Designing an antibody against a DUF493 protein

The target is a DUF493 domain-containing protein from Campylobacterota, possibly a single domain of it. Its site spans beta strands and nearby helices and loops, mixing charged side chains with a few hydrophobic ones.

Target sequence: MGCNNRSAVVQMEEEYMTLIIEYKDKEDRAVICDEIGKVEEEFGVHPEVMHKRNPNGGGSFTIEFADEIYVHSRIPGEFIEKVLNDLEIEQCDER

Starting antibody Fv: VH: EVQLVESGGGLIQPGGSLRLSCAASGLTVRRYAMSWVRQAPGKGLEWVSVILFSGETHYADSVKGRFTISRDNSKNTLYLQMNSLRAEDTAVYYCARSNKGLDSWGQGTLVTVSS VL: DIQMTQSPSSLSASVGDRVTITCQASQDVYSALNWYQQKPGKAPKLLIYDASKRFTGVPSRFSGSGSGTDFTFTISSLQPEDIATYYCQQTDNISYTFGQGTRLEIK

Nothing here is measured: both structures and outcomes are computer predictions. Binder residues are marked VH or VL and numbered sequentially along each chain. Each design is built from, and compared with, the best design so far, and only improvements carry forward.

Would VH p.Ser98Leu tighten or loosen the grip on the target?

Result: Loosen it, by prediction. The serine hydrogen-bonds to target Glu48, and with leucine no reliable binding pose emerges. The lost hydroxyl or the added bulk may be responsible.

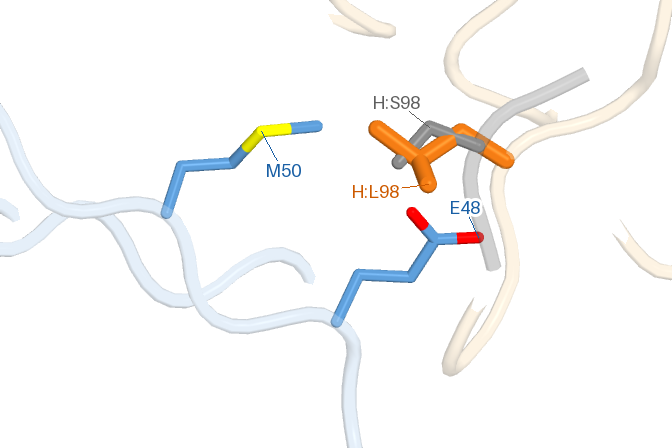
VH p.Ser98Leu near target Glu48 and Met50, with the old side chain gray, the new one orange and target residues blue. Dashes in these pictures mark polar contacts in a single prediction; a bond that most other predictions lack is treated as absent in the text.

Is VH p.Tyr32His a gain-of-affinity replacement?

Result: Yes, predicted affinity improves. Tyrosine only grazes target Asp67, whereas histidine rests against target Glu48 and hydrogen-bonds to it, as does the VH Ala33 backbone. The smaller polar ring seems to suit this acid, despite some lost packing at target Met50. This becomes the best design so far.

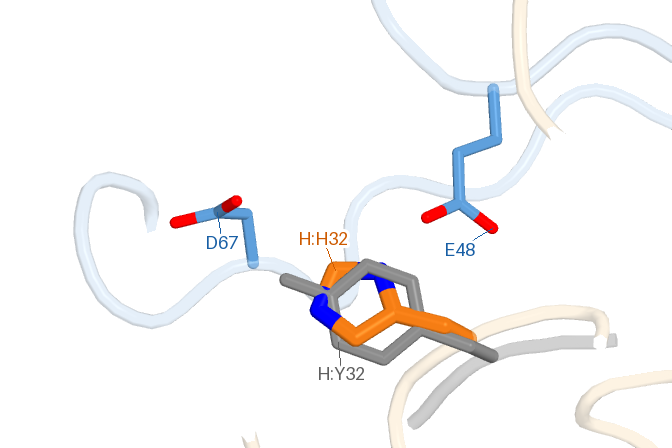
VH p.Tyr32His with target Glu48 and Asp67.

For binding, is VH p.Ser54Tyr with VH p.Ser98Leu an upgrade or a downgrade?

Result: A large predicted downgrade. Both serines make only faint contact, with target Glu64 and Glu48 respectively, yet the variant cannot be placed confidently. Crowding is plausible, though the tyrosine's share is unknown.

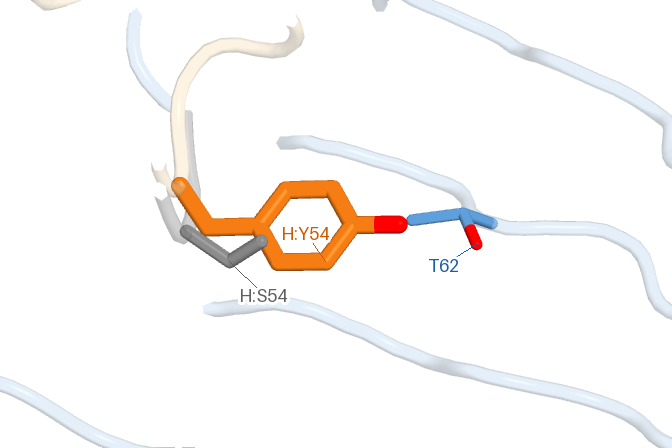
VH p.Ser54Tyr with target Thr62.

Is the interaction likely to be reinforced by VL p.Thr91Ala?

Result: No, it is predicted to stay much as it is. Threonine merely brushes target His51, and alanine makes no lasting contact. Gains and losses elsewhere appear to cancel.

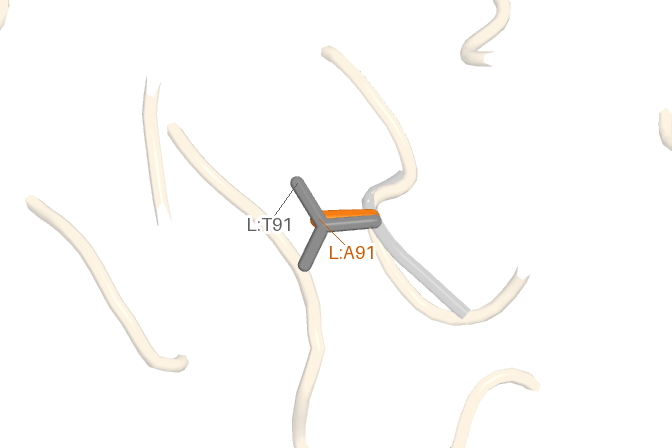
VL p.Thr91Ala, with no target residue close enough to draw.

Does VL p.Val29Asn with VL p.Asp92Pro compromise binding?

Result: Yes, severely, in the prediction. The valine hardly reaches the target, but the aspartate forms salt bridges with target Arg29 and Arg53 and hydrogen bonds with target His51. The variant has no dependable pose. Proline lacks both the charge and a backbone NH, a plausible cause, though either replacement could contribute.

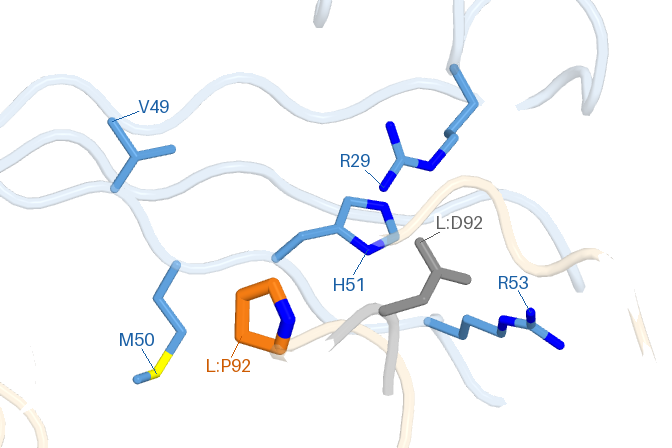
VL p.Asp92Pro laid onto the earlier pose, with target Arg29, His51 and Arg53.

What verdict would you give VH p.Ser98Asp?

Result: Unfavourable; predicted binding falls sharply. Serine now only skims target Glu48, but aspartate leaves the pose uncertain. Charge repulsion may contribute, although leucine's earlier setback suggests a broader need for something small.

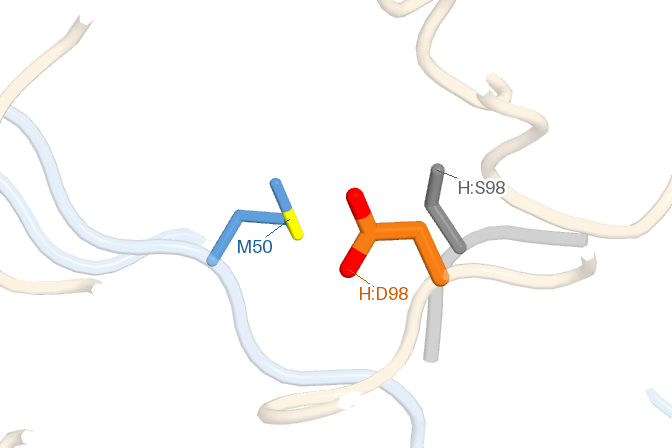
VH p.Ser98Asp with target Met50.

Would VH p.Arg31Tyr tighten or loosen the grip?

Result: Likely neither, as modelled. Arginine's salt bridge and hydrogen bond to target Glu15 give way to tyrosine lying against target Ala66, apparently an even trade.

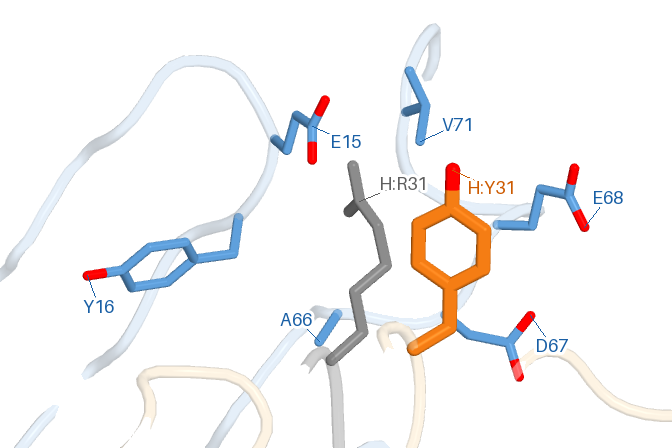
VH p.Arg31Tyr with target Glu15, Ala66 and their neighbours.

Is VH p.Leu52Thr a gain-of-affinity replacement?

Result: No, predicted affinity is about unchanged. Both side chains lean on target Met50, which may explain the tolerance. A salt bridge from VH Glu56 to target Lys52 appears without evident benefit.

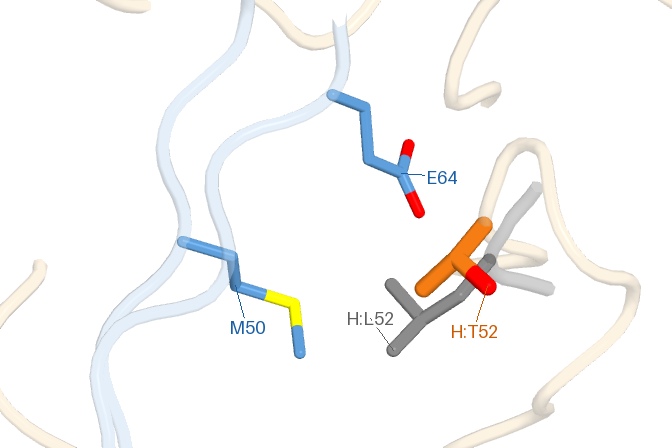
VH p.Leu52Thr with target Met50 and Glu64.

Is VH p.Phe53His with VH p.Lys100Asn an upgrade or a downgrade?

Result: Neither; a sideways move in predicted binding. Histidine keeps phenylalanine's contacts with target Tyr16, Glu64 and Ala66. Asparagine gives up lysine's salt bridge to target Glu40, suggesting that this bridge is dispensable.

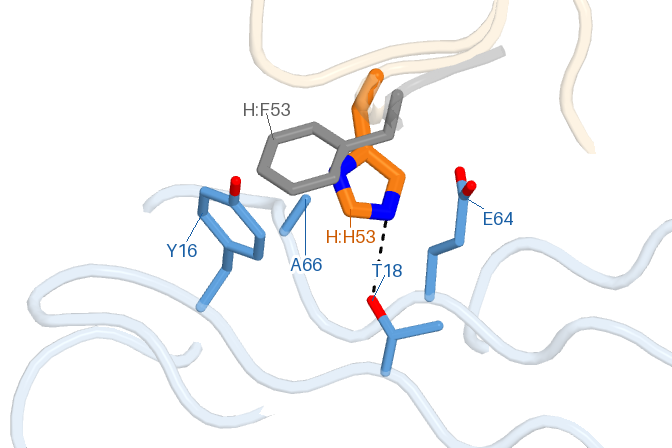
VH p.Phe53His with target Tyr16, Thr18, Glu64 and Ala66.

Is the interaction likely to be reinforced by VL p.Val29Trp?

Result: No, it is predicted to be badly undermined. Valine only grazes target Arg29 and Arg53, so direct contacts do not explain why tryptophan yields no convincing pose. Perhaps valine supports its loop's shape, which a bulky ring would disturb.

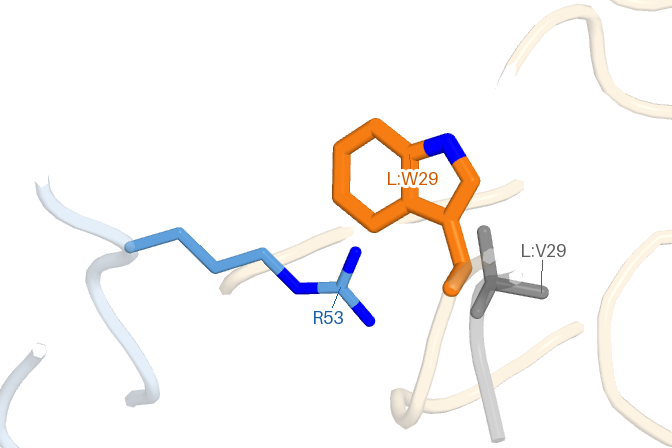
VL p.Val29Trp with target Arg53.

Does VL p.Gln27Lys compromise binding?

Result: Yes, predicted binding is compromised. Glutamine hydrogen-bonds to target Arg53, while the lysine variant lacks a trustworthy pose. Lysine cannot accept that bond, and its positive charge probably repels the arginine.

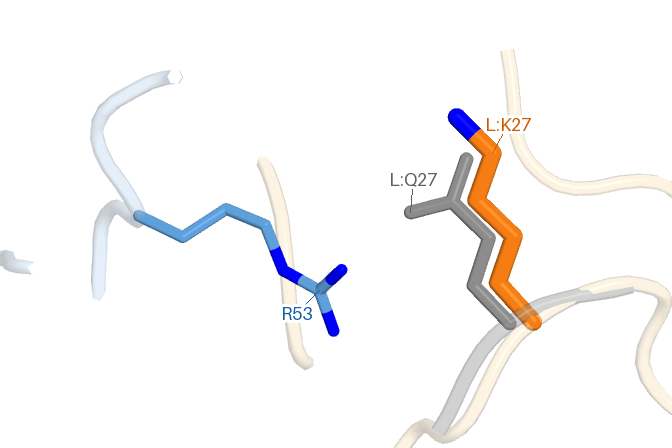
VL p.Gln27Lys with target Arg53.

What verdict would you give VL p.Asp92Ile with VL p.Tyr96Ser?

Result: Unfavourable; computed binding drops steeply. Isoleucine cannot form aspartate's salt bridges to target Arg29 and Arg53. Serine is probably too short to replace tyrosine, which meets target Met50 and hydrogen-bonds to the target His51 backbone. No reliable complex emerges, and the two effects cannot be separated.

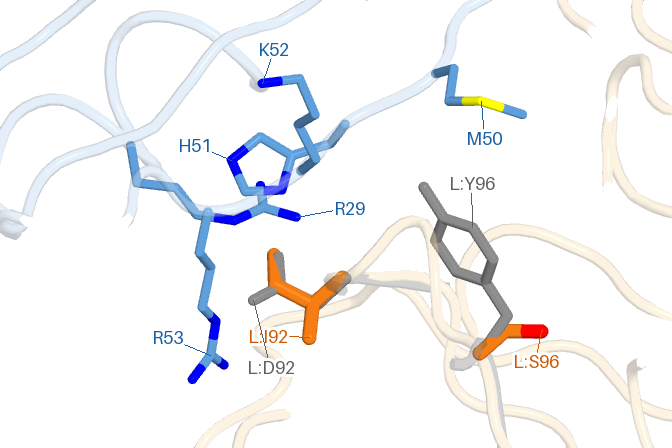
VL p.Asp92Ile and p.Tyr96Ser laid onto the earlier pose, with target Arg29, Met50, His51 and Arg53.

Would VH p.Arg31Ser with VH p.Ala33Phe tighten or loosen the grip?

Result: Tighten it, the prediction says. Serine trades arginine's contacts with target Glu15 for a hydrogen bond to target Glu68. Where alanine offers a backbone hydrogen bond to target Glu48, phenylalanine spreads across target Glu48, Val49, Met50 and Glu64. VH Ser54 also gains a hydrogen bond to target Glu64. Fuller coverage of the strands may help, but credit belongs to the pair, and both carry forward.

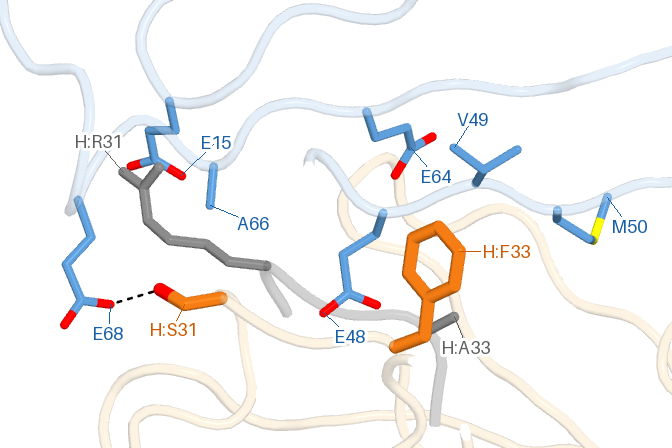
VH p.Arg31Ser and p.Ala33Phe with target Glu15, Glu48, Met50, Glu64 and Glu68.

Is VL p.Asn93Leu a gain-of-affinity replacement?

Result: No, it greatly reduces predicted affinity. Asparagine lies against target Arg53 and hydrogen-bonds to its backbone. Leucine's similarly sized side chain cannot make that bond, which may be why the pose becomes uncertain.

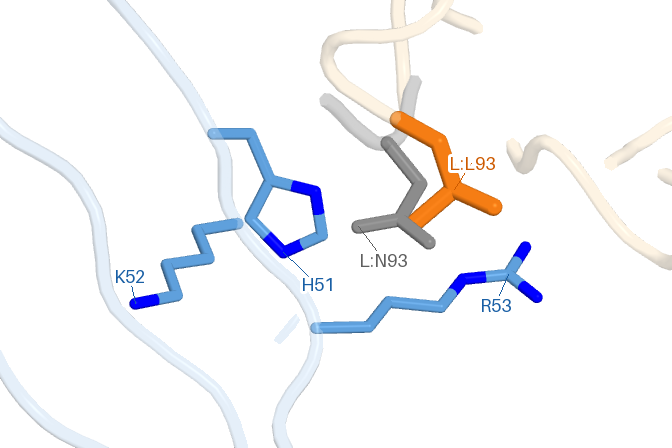
VL p.Asn93Leu with target His51, Lys52 and Arg53.

For binding, is VH p.Phe53Ile an upgrade or a downgrade?

Result: A large predicted upgrade. Isoleucine keeps the contacts with target Tyr16, Glu48, Glu64 and Ala66, including a backbone hydrogen bond to Glu64, and drops target Phe65. VH Arg30 gains contact with target Glu15. These modest shifts hardly explain the gain; perhaps a compact side chain fits better alongside VH Phe33. This becomes the best design so far.

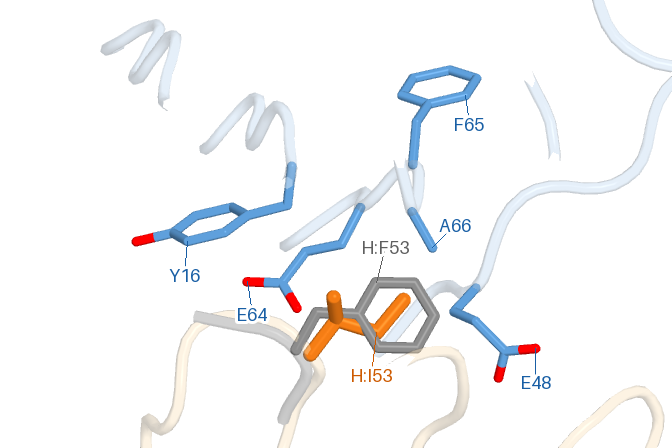
VH p.Phe53Ile with target Tyr16, Glu48, Glu64, Phe65 and Ala66.

Is the interaction likely to be reinforced by VH p.Lys100Arg?

Result: No, it is expected to stay about the same. Arginine retains lysine's contact with target His46 but loses the salt bridge to target Glu40, again suggesting that the bridge matters little.

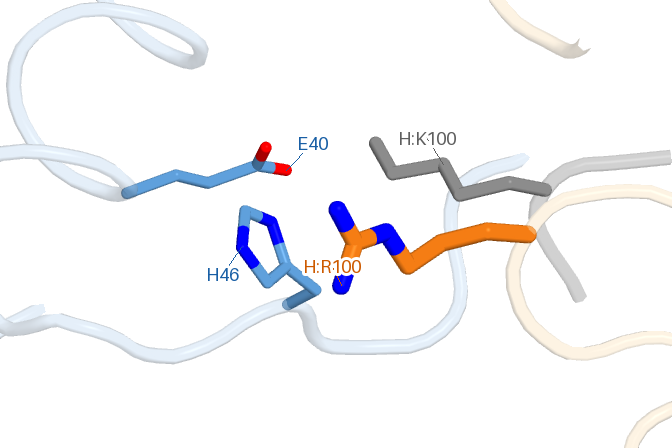
VH p.Lys100Arg with target Glu40 and His46.

Does VH p.Ile53Gly compromise binding?

Result: Yes, modelled binding is compromised. Glycine keeps the backbone hydrogen bond to target Glu64 but loses all of isoleucine's packing. The position seems to need a side chain to fill the space, and glycine may also loosen the loop.

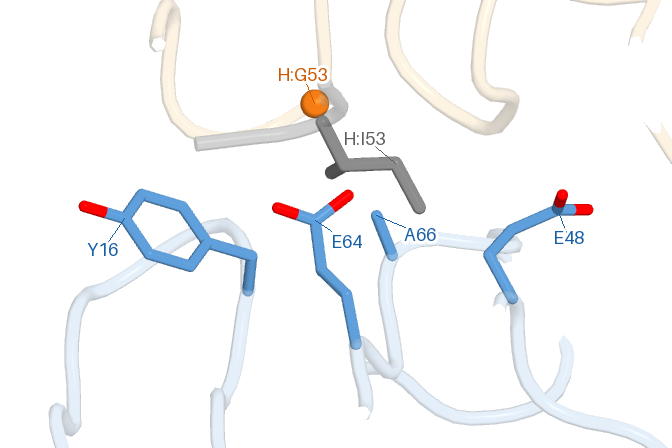
VH p.Ile53Gly with target Tyr16, Glu48, Glu64 and Ala66.

The best design overall carries VH p.Arg31Ser, p.Tyr32His, p.Ala33Phe and p.Phe53Ile, with VL unchanged. It is predicted to bind far better than the start, with a confidently modelled interface.

Final sequences: VH: EVQLVESGGGLIQPGGSLRLSCAASGLTVRSHFMSWVRQAPGKGLEWVSVILISGETHYADSVKGRFTISRDNSKNTLYLQMNSLRAEDTAVYYCARSNKGLDSWGQGTLVTVSS VL: DIQMTQSPSSLSASVGDRVTITCQASQDVYSALNWYQQKPGKAPKLLIYDASKRFTGVPSRFSGSGSGTDFTFTISSLQPEDIATYYCQQTDNISYTFGQGTRLEIK

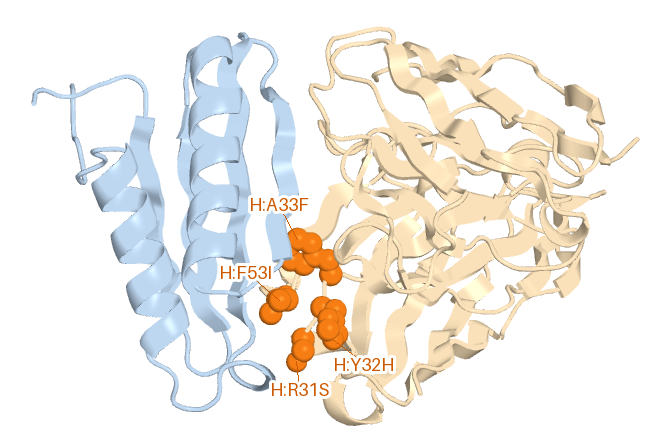
The final complex, with the target pale blue, the binder pale orange and side chains that differ from the start as orange spheres.

What does this target want from a binder? On VH, the predictions favour hydrophobic coverage of the strands: an aromatic VH Phe33 over target Glu48 to Met50, introduced together with a small polar VH Ser31 near target Glu68, and a branched VH Ile53 against target Tyr16, Glu64 and Ala66. They also prefer histidine to tyrosine at VH 32. VH 52 and 100 appear more tolerant.

On VL, they favour keeping the polar network around target Arg29, His51 and Arg53: an acid at VL 92, though it is only tested alongside other replacements, and neutral amides at VL 27 and 93. They argue against a positive charge at VL 27, a bulky ring at VL 29, leucine at VL 93, glycine at VH 53, and trading the small VH Ser98 for leucine or aspartate.